User: How does a small protein grip a surface where greasy helical side chains lie beside charged residues and a strand with open backbone hydrogen-bonding groups? My target is a DUF1257 domain-containing protein from Pseudomonas, and I have an 85-residue minibinder.

Target: MSHIVKGQVTVAYSDAVVFKTALAELGIVLTNERLYRVMVGYTTERYDLVLQHPERPQFRLGFNLEDGRYMPYQEHYGDVGEWTRRVSAELADMYLAQHYAAALRAENYQVEIRRENGHLEVIAEEAVW

Starting binder: MINDDFDEEDLKKILKKLLKESVPVVFEFSSSDDDGFEAKQEKTLKIILKILKAFKEFKKENNIENIRLIIIFEGPGSIKIRIER

Predicted starting complex, target first:
Amino acid sequence: MSHIVKGQVTVAYSDAVVFKTALAELGIVLTNERLYRVMVGYTTERYDLVLQHPERPQFRLGFNLEDGRYMPYQEHYGDVGEWTRRVSAELADMYLAQHYAAALRAENYQVEIRRENGHLEVIAEEAVW
Amino acid sequence: MINDDFDEEDLKKILKKLLKESVPVVFEFSSSDDDGFEAKQEKTLKIILKILKAFKEFKKENNIENIRLIIIFEGPGSIKIRIER
């Protein structure tokens, strides 16, 4: 039987602006929304933020703000679980990329984020005019 | 190849090598199990900024135009830093 479980994190999602920017790069961002449990249906509980797959509305990854950090909640069964694990890994990298890019831009560096050979890359160089 | 004790003089030596040989330099960071995730994130950012500040001084001293820093994300908590002309 499926359950919504608290996901593991390898990144501290403490900057809400950076976090929401990173979510928007990966899918549709919803607020105060439900998750979907495989073979059960949508949850009664609502989550502060929800990342929804762009084409599969039942594929959802939830987040609650807890002690200044967004903490993940997710379905782990079936294709939904496979997607939530994959997108969670992508989100960790995207958050750090956006976090570092924002900090570098604040220091007046010219910054680009791109995907190269399956990896995110942040490219920084001194602003040239 | 890089730990968190990396200092400015080591950076200058590496940058001189880049200038002389025109070969990209790659740095790898290892995660410390003793640090929390947020501390690791901020230590990494501080090292990146330190490298970029060294670029400004080095470019000025050596009259070179284009040095780029590339942060390559290889999965949660794992990055490489590539420096190239």
């Amino acid at each position: 039987m499926s359950h919504i479980v608290k996901g593991q994190v390898t990144v501290a999602y403490s900057d809400a602006v950076v976090f929401k920017t990173a979510l928007a790069e990966l899918g549709i961002v919803l607020t105060n929304e439900r998750l979907y449990r495989v073979m059960v249906g949508y949850t009664t509980e609502r989550y502060d933020l929800v990342l929804q797959h762009p084409e599969r509305p039942q594929f959802r990854l939830g987040f609650n703000l807890e002690d200044g950090r967004y903490m993940p909640y997710q379905e782990h069964y079936g294709d939904v679980g496979e997607w939530t694990r994959r997108v969670s890994a992508e989100l960790a990298d995207m958050y750090l990329a956006q976090h570092y890019a924002a900090a570098l831009r604040a220091e007046n560096y010219q910054v680009e984020i791109r995907r190269e050979n399956g990896h995110l890359e942040v490219i920084a160089e001194e602003a040239v005019w | 190849m890089i730990n968190d004790d990396f200092d400015e003089e080591d950076l200058k030596k590496i940058l001189k090598k880049l200038l002389k040989e025109s070969v990209p330099v790659v740095f790898e960071f290892s995660s410390s199990d003793d640090d929390g995730f947020e501390a690791k994130q901020e230590k990494t950012l501080k090292i990146i900024l330190k490298i970029l500040k060294a670029f400004k001084e080095f470019k000025k001293e050596n009259n070179i135009e284009n040095i780029r820093l590339i942060i390559i994300f290889e999965g949660p908590g794992s990055i490489k830093i590539r420096i190239e002309r």

Advisor: The binder lays its second helix across the target and pairs its second strand with the target's. The structures here are modeled, so every effect on binding is a prediction. Each mutant is compared with the baseline, the best design so far. Mutations are always in the binder, and residues numbered above 85 are always the target's.

User: Binder Gln41 hydrogen-bonds to target Ala12's backbone and touches Leu96 and Tyr100, while Glu42 bonds to His99. Is Q41K+E42R stronger or weaker than the baseline?

Advisor: Far weaker, by prediction. Lys41 rests on Leu96 and His99 without the Ala12 bond, and Arg42 finds no lasting partner. Trading hydrogen bonds for unpaired positive charges may be the cost.

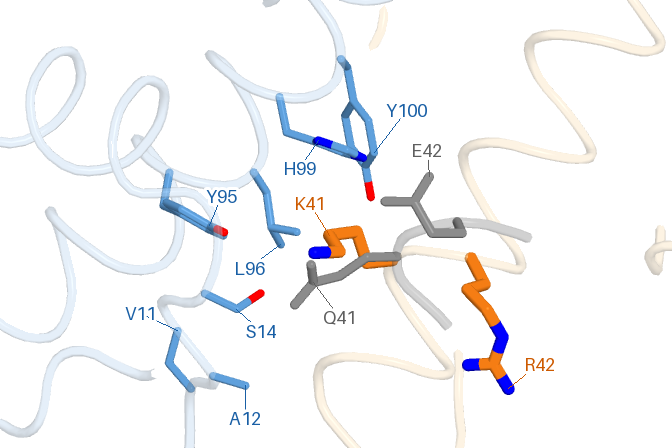
Q41K+E42R near target Ala12, Leu96 and His99, with old side chains gray, new ones orange and target residues blue. These views use one predicted model apiece and draw its polar contacts as dashes; the description keeps to bonds found in a majority of the models.

User: Binder Glu38 forms a salt bridge with target Arg69 and bonds to target Ser14; binder Leu69 pairs with Ala124's backbone. What is the net effect of E38S+L69W?

Advisor: A predicted loss. Trp69 keeps the pairing and leans on Ala124, but Ser38 hardly reaches the target. The missing salt bridge is a plausible cause.

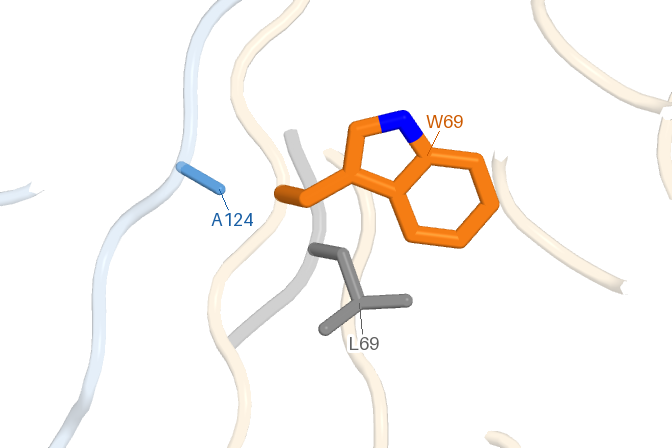
L69W beside target Ala124.

User: Leu49 contacts Leu104 and Glu107, and Leu52 contacts Tyr109. Would L49K+L52H hold on more firmly?

Advisor: No, less firmly in the model. Lys49 bridges to Glu107 but leaves Leu104, while His52 touches Leu104, Tyr109 and Ala124. The backbone bond to Ala124 disappears, perhaps because polar groups in this greasy patch disturb the adjoining strand.

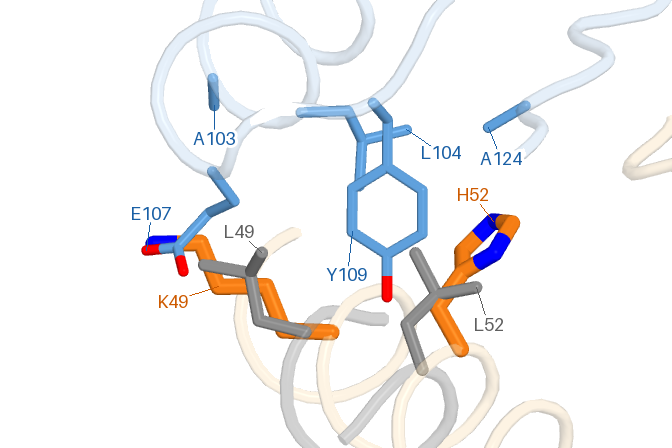
L49K+L52H near target Leu104, Glu107 and Tyr109.

User: E38L+K53R replaces the glutamate paired with target Arg69 and a lysine that grazes Tyr109. Stronger or weaker?

Advisor: Predicted weaker. Neither new side chain makes much contact. Leucine, like serine, cannot pair with arginine's charge, which suggests that the acid matters.

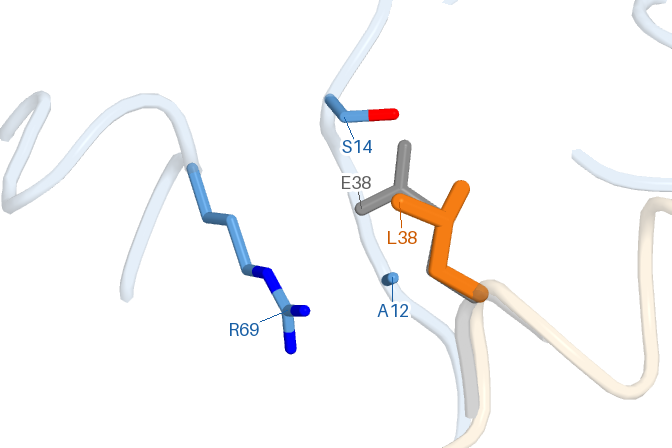
E38L near target Ala12, Ser14 and Arg69.

User: Thr44 lies against Tyr100, and binder Leu69 pairs with Ala124. What does T44R+L69K do overall?

Advisor: It loses predicted binding, and the binder shifts. Arg44 only brushes Tyr100, Lys69 moves onto Ile123 and Glu125, and binder Ile70 takes over the Ala124 bond. The strand pairing seems to have slipped.

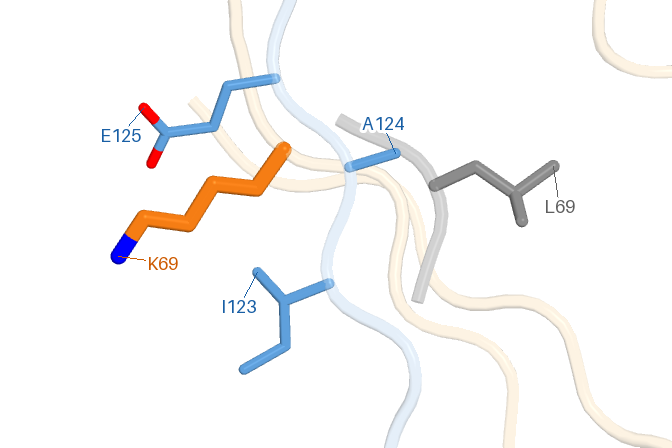
L69K near target Ile123, Ala124 and Glu125, with the old binder overlaid on the new pose.

User: Gln41 reaches target Ala12's backbone, and Leu52 touches Tyr109. Would Q41N+L52R grip more firmly?

Advisor: No, the modeled grip is far looser. Arg52 gains a salt bridge to Glu107 and a hydrogen bond to Tyr109, but Asn41 loses Ala12. Asparagine may be too short, or arginine too bulky; the pair cannot be separated.

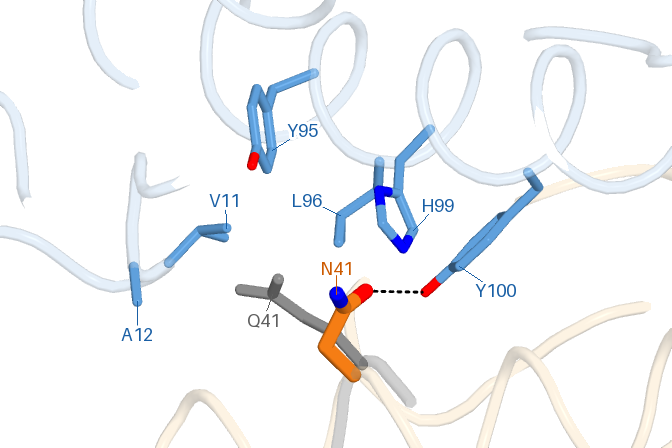
Q41N near target Ala12, Leu96 and Tyr100.

User: Ile48 sits on Tyr100 and Leu104, and Ile71 on Tyr100 and Val122. Is I48V+I71Y stronger or weaker?

Advisor: Weaker, as computed. Val48 scarcely meets Leu104, and Tyr71 keeps its backbone bond to Val122 but now rests on Leu104. Both leave Tyr100, so the hydrophobic core probably fits less well.

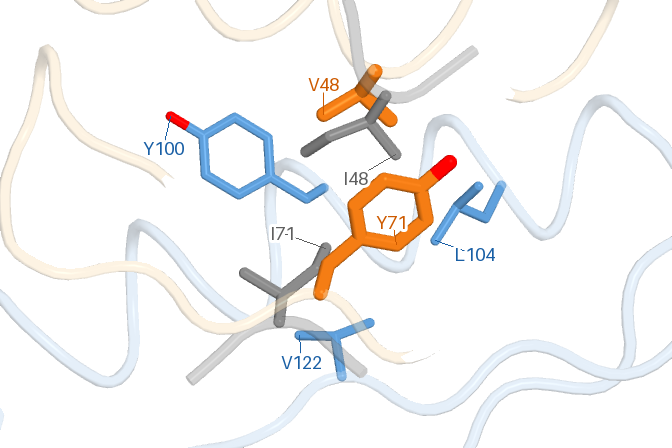
I48V+I71Y near target Tyr100, Leu104 and Val122.

User: Phe37 covers target Val9, Thr10 and Val11. Phe73 sits among Asp93, Leu96, Ala97, Tyr100, Leu120 and Val122. What is the net effect of F37Y+F73L?

Advisor: A predicted gain, making this the new baseline. Tyr37 extends its coverage to target Ala12. Leu73 keeps Leu96, Ala97 and Tyr100, plus backbone bonds to His119 and Leu120. Leucine may fit more comfortably despite touching less, though either mutation could be responsible.

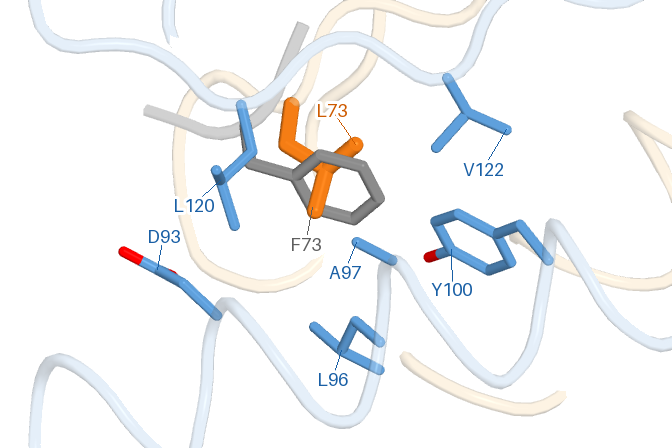
F73L near target Leu96, Ala97, Tyr100 and Leu120.

User: Leu52 now touches Leu104, Glu107 and Tyr109, and Glu74 lies against His119. Would L52G+E74L hold more firmly?

Advisor: Yes, more firmly by prediction, so both join the baseline. Gly52 hydrogen-bonds to Tyr109 through its backbone, while Leu74 only skims His119. Binder Ile48 gains Leu104, Leu49 gains Ala103, and Tyr37 bonds to target Arg69. Removing a side chain probably lets the helix settle closer.

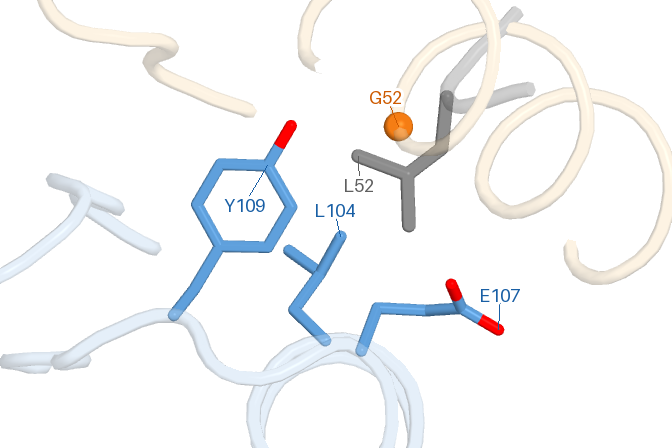
L52G near target Leu104, Glu107 and Tyr109.

User: Gln41 still bonds to target Ala12, and Gly52 to Tyr109. Is Q41M+G52L stronger or weaker?

Advisor: Much weaker in the model. Met41 lies on Leu96, His99 and Tyr100, and Leu52 on Tyr109 and Ala124, but both hydrogen bonds go. Binder Tyr37 also leaves target Val9, Thr10 and Arg69. Restored bulk at 52 may unseat the helix, with methionine possibly contributing.

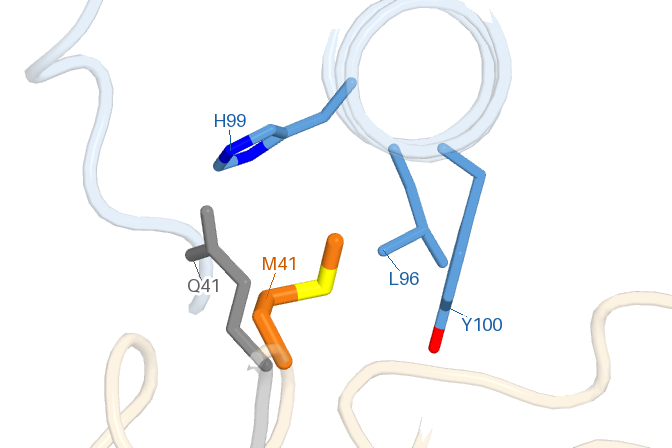
Q41M near target Leu96, His99 and Tyr100, with the old binder overlaid on the new pose.

User: Glu65 is in a loop with no stable target contact, and Leu73 nestles against Leu96, Ala97 and Tyr100. What is the net result of E65L+L73W?

Advisor: A large predicted loss. Leu65 stays clear of the target. Trp73 adds side-chain contact with Leu120 and Val122 but loses the backbone bonds to His119 and Leu120. Its large ring likely pries the strands apart.

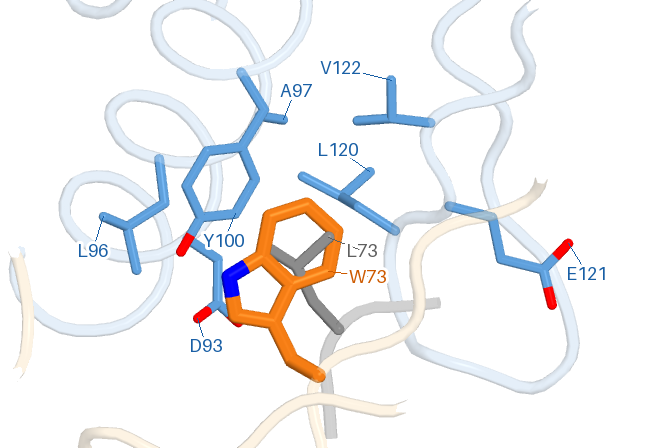
L73W near target Leu96, Tyr100, Leu120 and Val122.

User: Ile48 touches Tyr100 and Leu104, and Leu73 occupies the pocket by Ala97. Would I48P+L73A bind more firmly?

Advisor: No, it is expected to bind less firmly. Pro48 loses Leu104, and Ala73 loses Ala97 and the backbone bonds. Proline may strain the helix, and alanine probably underfills the pocket.

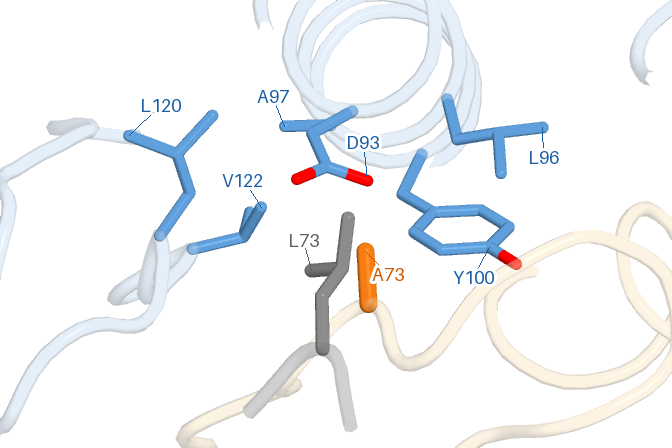
L73A near target Leu96, Ala97 and Tyr100.

User: Lys59 forms a salt bridge with Glu126, and Leu74 skims His119. Is K59L+L74E stronger or weaker?

Advisor: Neither; it is predicted to be about on par, so the baseline stays. Leu59 touches Glu126 without a bridge, and Glu74 makes little contact. That bridge seems dispensable, and the earlier gain probably owed more to Gly52 than to Leu74.

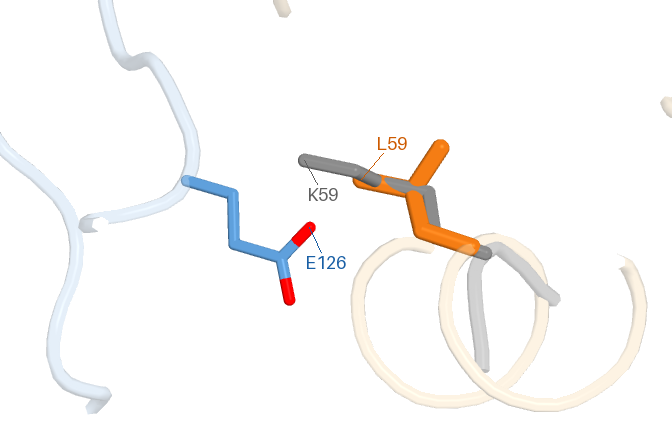
K59L beside target Glu126.

User: Lys53 rests on Glu107, and Leu74 is at the fringe of His119. What does K53D+L74I do on balance?

Advisor: It has essentially no computed effect. Ile74 remains marginal, and Asp53 puts a negative charge near Glu107. Water may screen the repulsion at this edge.

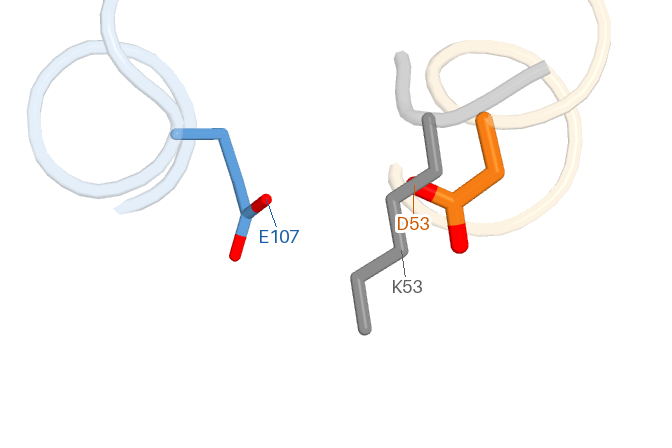
K53D beside target Glu107.

User: Binder Arg68 touches Ile123 and Glu125 near the like-charged Arg114, while Glu65 has no steady partner. Would E65K+R68K hold more firmly?

Advisor: No, about as firmly as before in the model. Lys68 keeps only Glu125, and Lys65 stays unengaged. Losing Ile123 may offset any relief from Arg114, or neither may matter much.

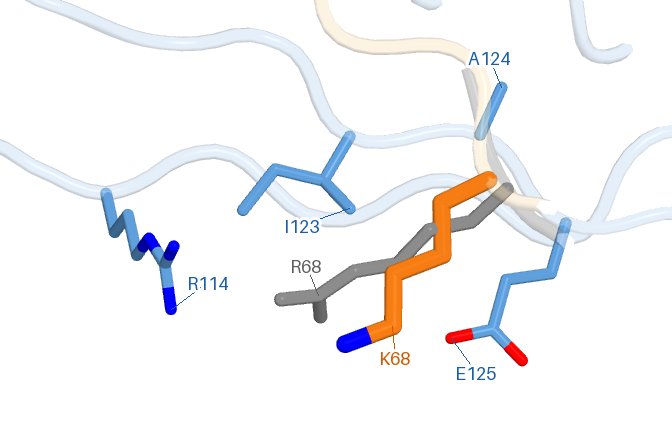
R68K near target Arg114, Ile123 and Glu125.

User: E65T+L69Y changes that free loop residue and the binder leucine paired with Ala124. Stronger or weaker?

Advisor: Neither, by prediction. Thr65 makes no lasting contact, and Tyr69 keeps the backbone bond while touching Leu104 and Ala124. An aromatic ring seems tolerable here, which hints that E38S was the burden alongside L69W.

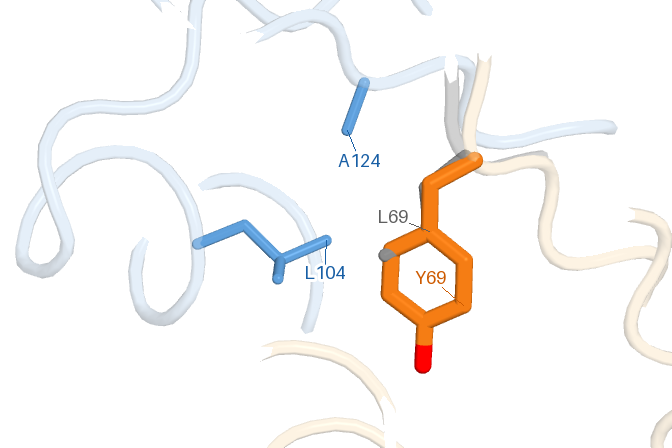
L69Y near target Leu104 and Ala124.

User: Gln41 bonds to target Ala12 and touches Leu96; Thr44 touches Tyr100. What is the net effect of Q41L+T44M?

Advisor: No real change is predicted. Leu41 gives up Ala12 and Leu96 for His99, Met44 stays on Tyr100, and binder Tyr37 moves toward Tyr95 and Leu96. New hydrophobic packing may compensate, so the Ala12 bond is not indispensable and may not fully explain the earlier losses.

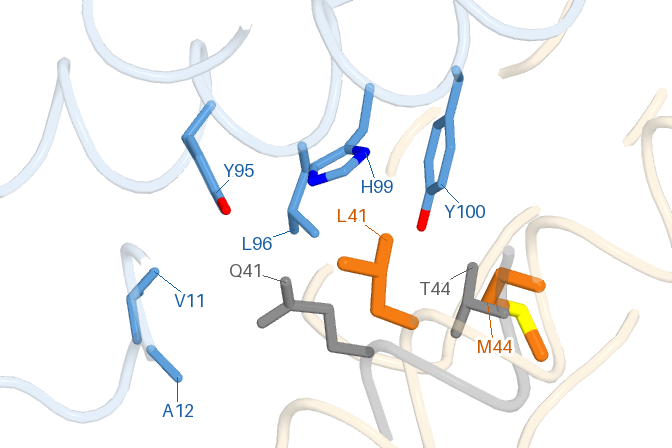
Q41L+T44M near target Ala12, Leu96, His99 and Tyr100.

User: Ile70 lies on Glu121 and Ile123, and Ile71 packs and pairs with Val122. Would I70Y+I71K hold more firmly?

Advisor: No, far less firmly in the prediction. Tyr70 pairs with Ala124's backbone, while Lys71 loses Val122 and touches Ile123. The strand appears to slip, possibly to keep lysine's charge out of the hydrophobic core.

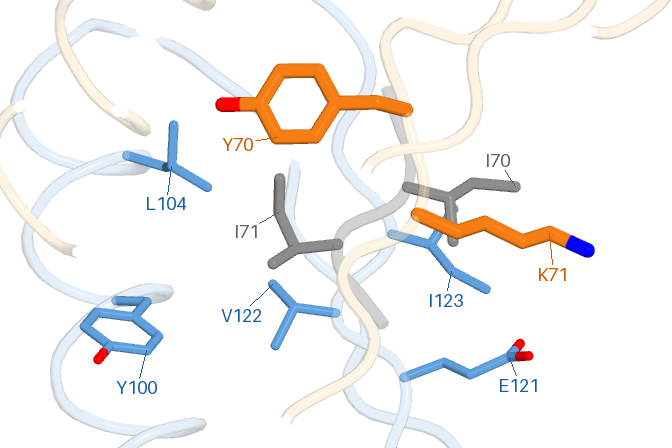
I70Y+I71K near target Glu121, Val122 and Ile123.

User: Which design comes out best, and what does this target want?

Advisor: The best carries F37Y+L52G+F73L+E74L. It is predicted to bind better than the start, with a confidently modeled interface.

Final binder: MINDDFDEEDLKKILKKLLKESVPVVFEFSSSDDDGYEAKQEKTLKIILKIGKAFKEFKKENNIENIRLIIILLGPGSIKIRIER

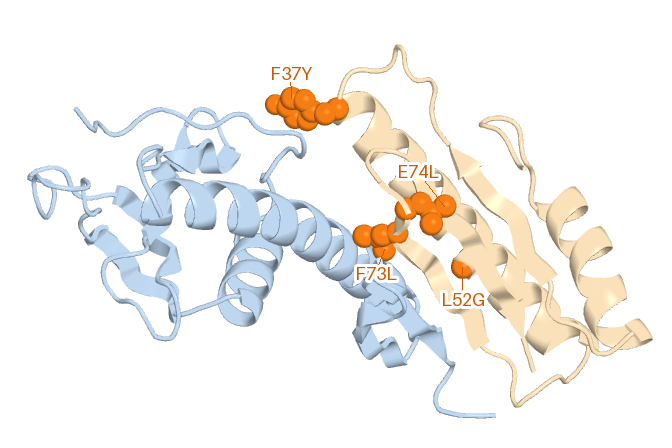
The whole final complex, with the target pale blue, the binder pale orange and the changed side chains as orange spheres.

The predictions favor a binder strand that stays in register, with positions 69, 71 and 73 bonded to the backbones of Ala124, Val122 and Leu120. They favor isoleucine at 48, 70 and 71, and a medium-sized leucine at 73 against Leu96, Ala97 and Tyr100.

Along the binder helix, they favor tyrosine at 37 over the target's Val9 to Ala12 loop, glutamate at 38 facing target Arg69, leucine at 49, and glycine at 52 beside Tyr109. Glutamine suits 41, although leucine is tolerated together with Met44. Positions 53, 59, 65, 68 and 74 look permissive.

Since mutations came in pairs, individual blame is inferred. Even so, the predictions argue against positive charges around Tyr100 and Leu104, bulk at 52, proline within the helix, and a very large or very small side chain at 73.